A binder at this site has to cover a cluster of hydrophobic side chains while also satisfying the exposed loop backbone and mixed charges around it. The site lies on the FKBP-type PPIase domain of trigger factor from Rhizorhabdus wittichii, and the binder is an antibody Fv. All structures and outcomes here are computed predictions, untested by experiment.

Target: GDLVVLDFAGSVDGVAFEGGTGTGMSVELGSGRLIPGFEDQLEGIKKGESRSLNVTFPKDYGEKSLAGKAAVFEVTATDVRVPGET

Starting Fv: VH: EVQLVQSGAEVKKPGESLKISCKGSGYDFEYYWIGWVRQMPGKGLEWMGDIKLYNGAITYSEKFKVQVTISADKSISTAYLQWSSLKASDTAMYYCARRDYGYKGFYADSFAYWGQGTLVTVSS VL: DIVMTQTPLSLSVTPGQPASISCRSSQSLLDRNGNTWLHWYLQKPGQSPQLLIYKVSNRASGVPDRFSGSGSGTDFTLKISRVEAEDVGVYYCSQDLDLSATFGQGTKVEIK

Binder residues carry H: or L: for the heavy or light chain, and target residues have no prefix. Numbering is sequential along each chain. Each variant is compared with the parent sequence, the best design so far.

## Variant 1

In H:A57K + H:G105S + H:Y107F, the original alanine has no stable partner, the glycine backbone hydrogen-bonds to Y61, and the tyrosine lies against R33 and L34. Following these substitutions, the complex shows improved predicted binding, and all three carry forward. H:K57 reaches the G30 backbone, H:S105 keeps the Y61 bond, and H:F107 adds M25. Either new contact could explain the gain.

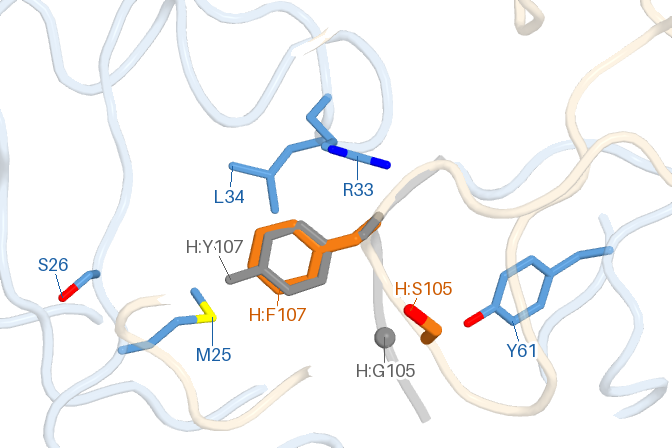
H:Y107F and H:G105S near M25, R33, L34 and Y61, with old side chains gray, new ones orange and target residues blue. Dashes in these pictures mark polar contacts in a single prediction; the text follows the consensus of the predictions, so the two can differ.

## Variant 2

H:F107E puts a carboxylate where the ring meets M25, R33 and L34. Predicted affinity seems about the same, so the parent sequence stays. Glutamate loses M25 but still rests against R33 and L34, suggesting that the ring is dispensable.

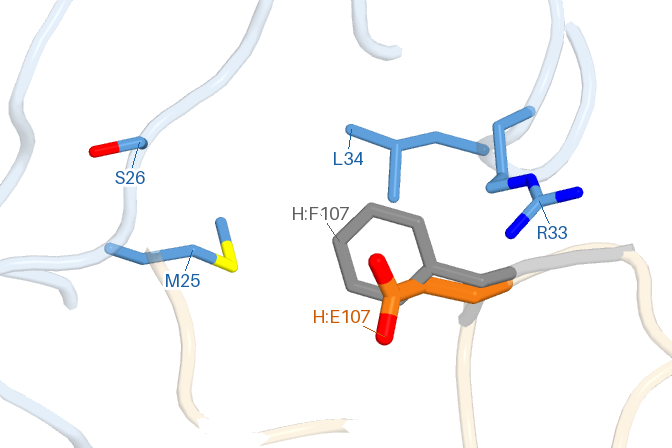
H:F107E beside M25, R33 and L34.

## Variant 3

H:Y101Q replaces a ring lying against I35, P58 and Y61. As a result, much predicted affinity is lost, and the substitution is dropped. The complex cannot be modelled reliably, but glutamine is probably too polar to cover this patch.

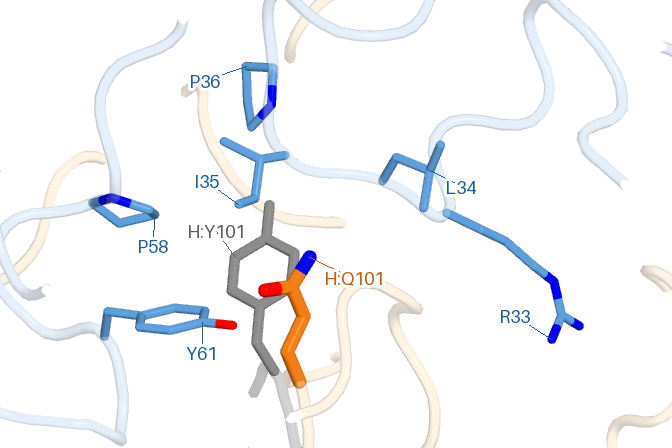
H:Y101Q beside I35, P58 and Y61.

## Variant 4

H:A108I enlarges a residue that touches R33 and hydrogen-bonds to it through the main chain. Following the change, modelled binding improves, and isoleucine joins the parent sequence. The backbone-to-backbone bond survives, H:F107 leaves R33, and H:Y31 gains I35 and T56. The benefit may come from how the whole Fv settles.

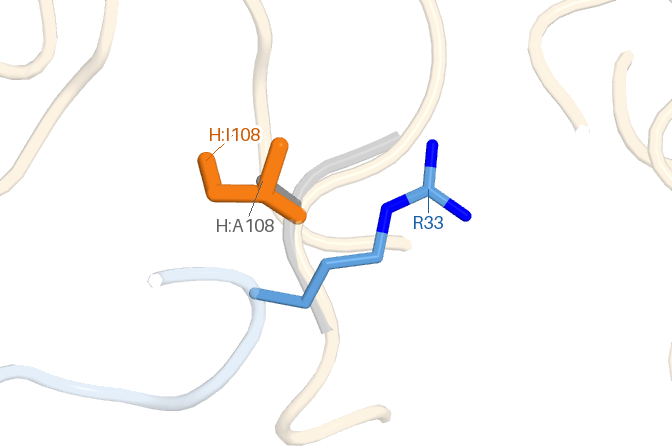
H:A108I beside R33.

## Variant 5

H:K104G + H:D109S removes the lysine's salt bridge to E18 and an aspartate with no lasting target contact. Computed affinity appears to roughly match that of the parent sequence, which is retained. Glycine grazes Y61, serine grazes R33, and H:Y103 settles against G62 and E63, perhaps offsetting the lost bridge.

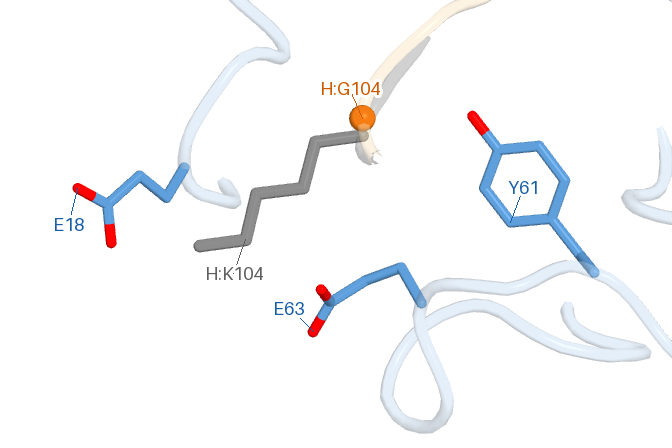
H:K104G near E18, Y61 and E63.

## Variant 6

H:K104G alone removes the same E18 bridge. Predicted affinity is neither appreciably gained nor lost, and lysine stays. H:Y103 again meets G62 and E63, so that rearrangement does not require H:D109S.

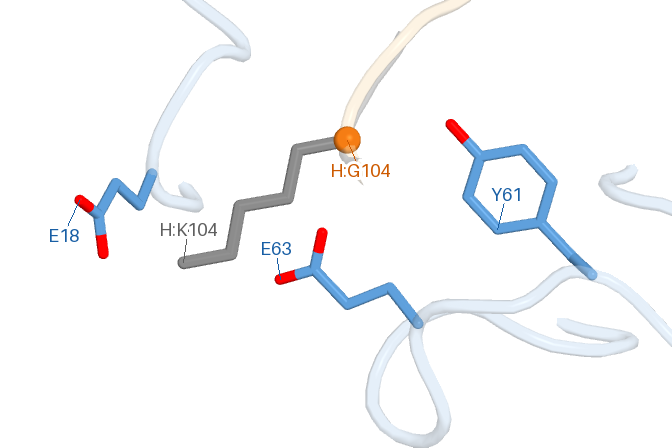
The single substitution H:K104G near E18, Y61 and E63.

## Variant 7

H:D28K + H:Y32F + H:F106N alters an aspartate bonded to the K59 backbone, a tyrosine touching P58 and bonded to D60, and a phenylalanine among F8, F17, F57 and F73. Following these changes, predicted binding is severely impaired, and they are discarded. No dependable pose emerges. Burying an amide among aromatic rings is a plausible cause, though the CDR-H1 changes may contribute.

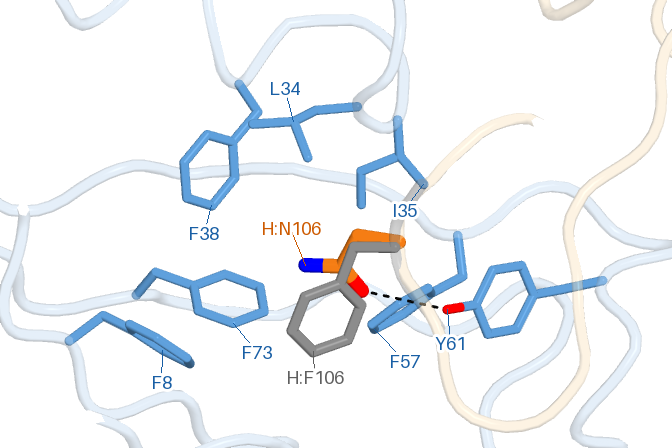
H:F106N among F8, F38, F57 and F73.

## Variant 8

H:Y31R replaces a ring spread across I35, P36, T56, F57 and P58. The variant's expected affinity is lower, so tyrosine stays. Arginine preserves the hydrogen bond to the T56 backbone but packs only against P58, and H:D28 loses its K59 bond. A flexible, charged chain seems a poor cover for this surface.

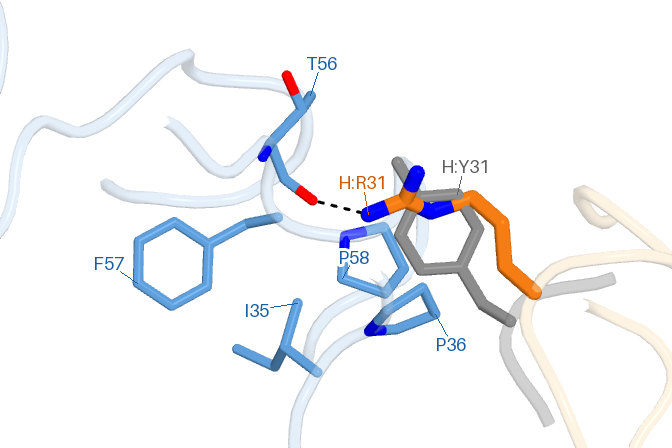
H:Y31R against I35, P36, T56, F57 and P58.

## Variant 9

H:Y27R + H:I108L changes a tyrosine brushing D60 and the isoleucine on R33. As a result, predicted affinity is lost, and neither is kept. Leucine maintains the R33 contacts, but arginine sits near K59, and H:F106 trades F17 and F57 for M25 and L34. Charge repulsion or the shifted loop could be responsible.

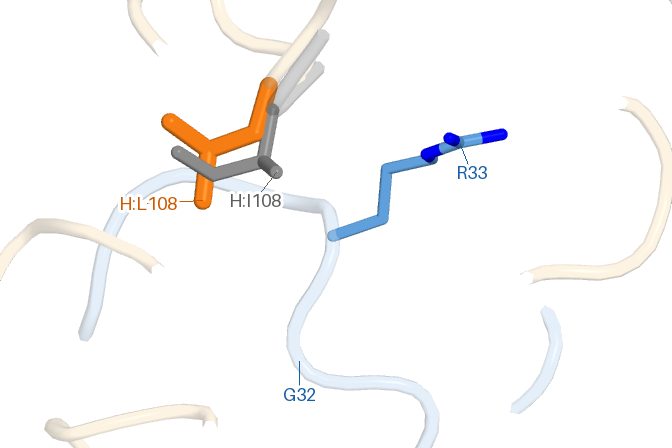
H:I108L beside G32 and R33.

## Variant 10

H:R98L + H:Y101W + L:D96E changes, respectively, the salt-bridge partner of D60, the ring on I35, P58 and Y61, and the salt-bridge partner of R33. The complex then shows impaired modelled binding, and the parent sequence stands. Tryptophan spreads onto R33, L34 and P36 while leaving P58, and both bridges vanish, even though glutamate keeps the charge. Their loss may outweigh the broader packing.

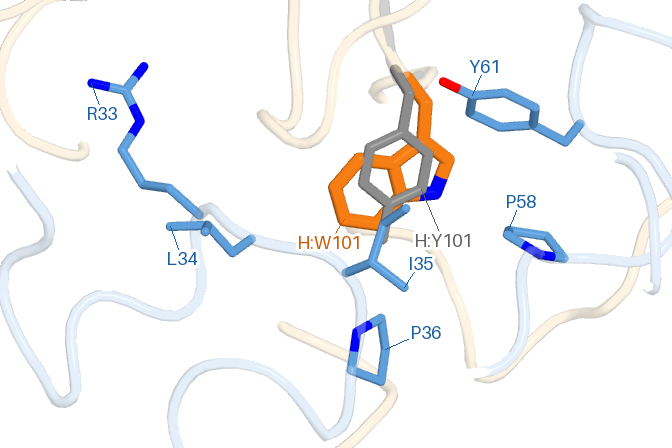
H:Y101W near R33, I35, P36, P58 and Y61.

## Variant 11

L:L97I reshapes a side chain that only skims R33. Predicted affinity is seemingly the same, and leucine remains. The new residue hydrogen-bonds to R33 through its backbone, as leucine does in the starting design, so the side chain's branching probably matters little.

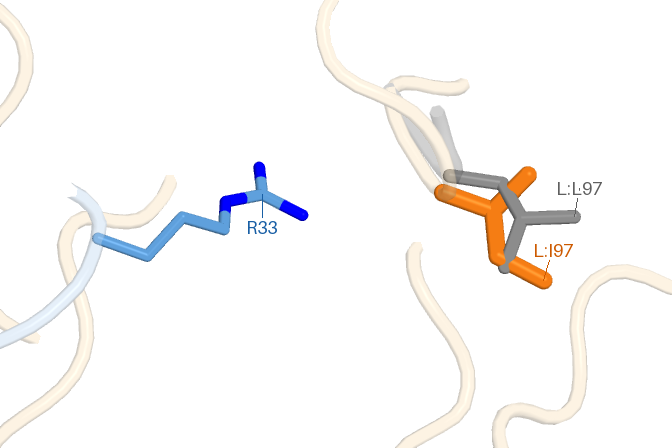
L:L97I beside R33.

## Variant 12

H:Y54T + H:F106L shrinks both the tyrosine on P36 and the phenylalanine in the aromatic cluster. As a result, predicted affinity is gained, and both enter the parent sequence. Threonine keeps P36 and bonds to the G32 backbone, while H:K52 and H:N55 gain bonds to the S31 and G30 backbone. Leucine sits among L34, F38, F57 and F73, preserving the main-chain bond to I35. A closer approach by CDR-H2, a better pocket fit, or both may explain this.

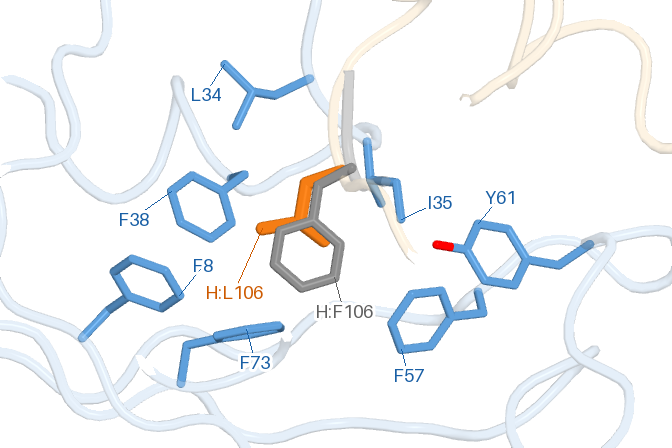
H:F106L among L34, I35, F38, F57 and F73.

## Variant 13

H:T54L + H:S105F enlarges the threonine bonded to G32 and the serine whose backbone bonds to Y61. Following this pair, computed binding is greatly impaired, and both are set aside. Leucine keeps only P36. Phenylalanine retains the Y61 bond, but H:Y31 loses T56 and F57. The missing hydroxyl or the added bulk may unseat the heavy chain.

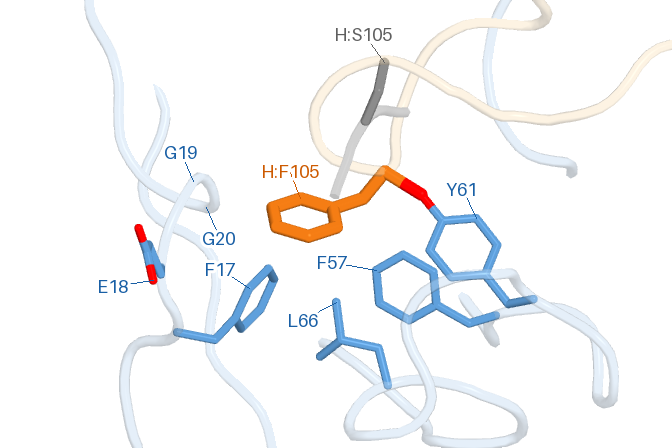
H:S105F near F17, E18, F57 and Y61.

## Variant 14

H:D28V + H:Y32Q + H:L106M replaces the partner of the K59 backbone, the ring on P58 and D60, and the pocket leucine. Predicted affinity is far below that of the parent sequence, which stays. Methionine still occupies the pocket, but valine merely brushes D60, glutamine finds no consistent partner, and H:Y31 leaves T56. This points toward CDR-H1 without clearing methionine.

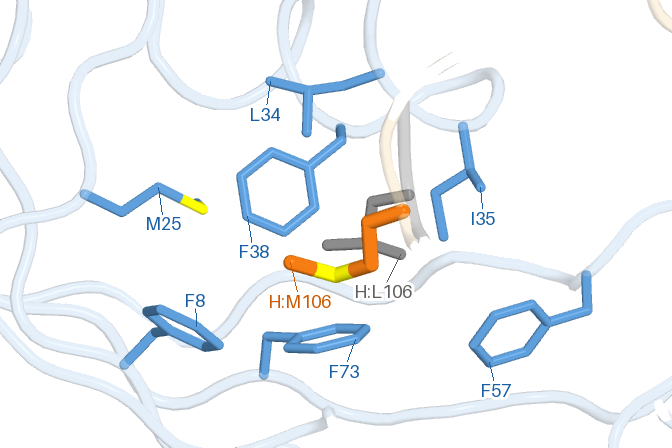
H:L106M among F8, M25, L34, F38 and F73.

## Variant 15

H:W33N removes an indole that covers G32 and R33 and bonds to the G32 backbone. Modelled affinity is lost as a result, so tryptophan is retained. Asparagine hardly reaches G32, and H:K52 and H:T54 lose their bonds too, suggesting that the indole helps position its neighbours against this loop.

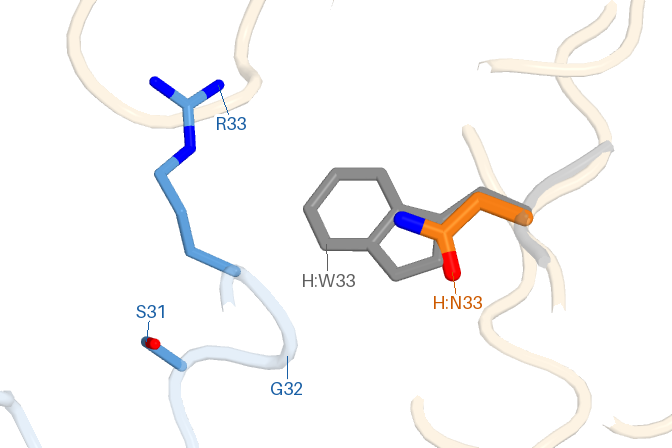
H:W33N beside S31, G32 and R33.

## Variant 16

H:K52L + H:Y101L + H:I108T changes the lysine bonded to the S31 backbone, the ring on I35 and Y61, and the isoleucine on R33. Following these substitutions, predicted binding is impaired, and none is kept. H:L101 still covers its patch and H:T108 adds a bond to the R33 backbone, but H:L52 only grazes P36 and H:T54 loses its G32 bond. A loosened CDR-H2 is one likely cause.

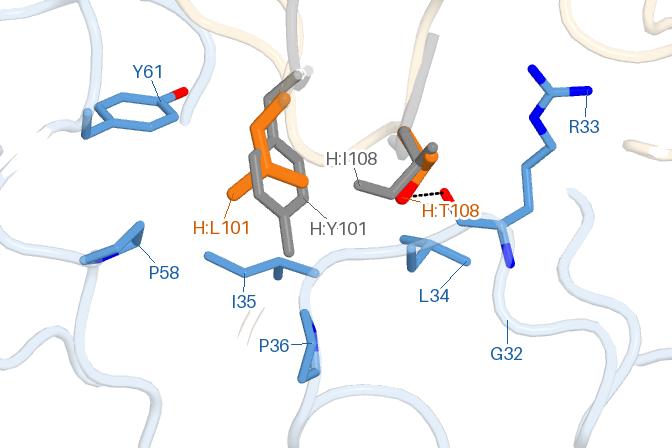
H:Y101L and H:I108T near R33, I35, P58 and Y61.

## Variant 17

H:N55H + H:R98G + L:D96T replaces the asparagine bonded to the G30 backbone and the salt-bridge partners of D60 and R33. Expected affinity is much lower, and the parent sequence stands. Histidine just reaches D40, glycine has no stable contact, and threonine offers R33 hydrogen bonding without a countercharge. As in variant 10, losing both bridges probably hurts, though neither is tested alone.

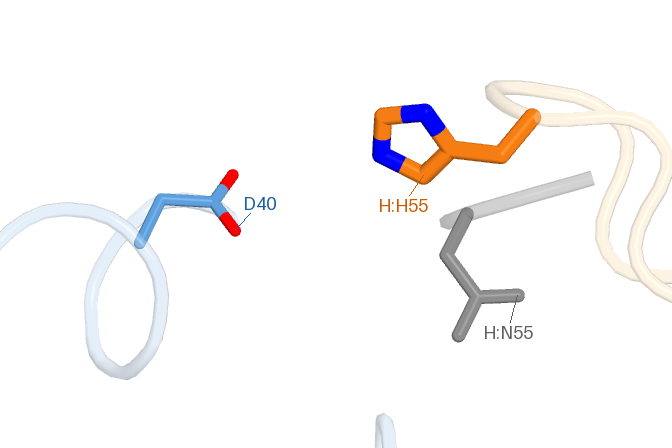
H:N55H near D40, with the old binder superimposed on the new pose.

## What this target wants

The best design carries H:Y54T + H:A57K + H:G105S + H:F106L + H:Y107F + H:A108I. Its interface is confidently modelled, and its predicted binding is far better than that of the starting Fv.

Final Fv: VH: EVQLVQSGAEVKKPGESLKISCKGSGYDFEYYWIGWVRQMPGKGLEWMGDIKLTNGKITYSEKFKVQVTISADKSISTAYLQWSSLKASDTAMYYCARRDYGYKSLFIDSFAYWGQGTLVTVSS VL: DIVMTQTPLSLSVTPGQPASISCRSSQSLLDRNGNTWLHWYLQKPGQSPQLLIYKVSNRASGVPDRFSGSGSGTDFTLKISRVEAEDVGVYYCSQDLDLSATFGQGTKVEIK

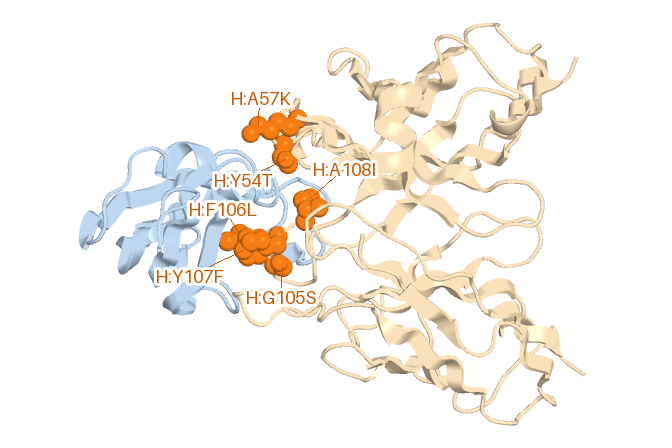
The final complex, with the target pale blue, the binder pale orange and side chains that differ from the start as orange spheres.

The predictions favor aromatic cover from H:Y31 around P36 and P58, H:W33 over G32 and R33, and H:Y101 on I35 and Y61. Single substitutions support each of these, as well as isoleucine over alanine at H:108. Less directly, the combined substitutions favor leucine at H:106 in the hydrophobic pocket, a small residue at H:105, and hydrogen-bonding side chains at H:52, H:54, H:55 and H:57 along the backbone from G30 to G32. They also favor keeping H:D28 and H:Y32 beside K59 and D60, and the salt bridges from H:R98 to D60 and L:D96 to R33.

H:104, H:107 and L:97 tolerate the replacements tried. The changes to avoid, on these predictions, are swapping the key rings for polar or charged chains, putting an amide in the pocket, and giving up loop hydrogen bonds or both salt bridges.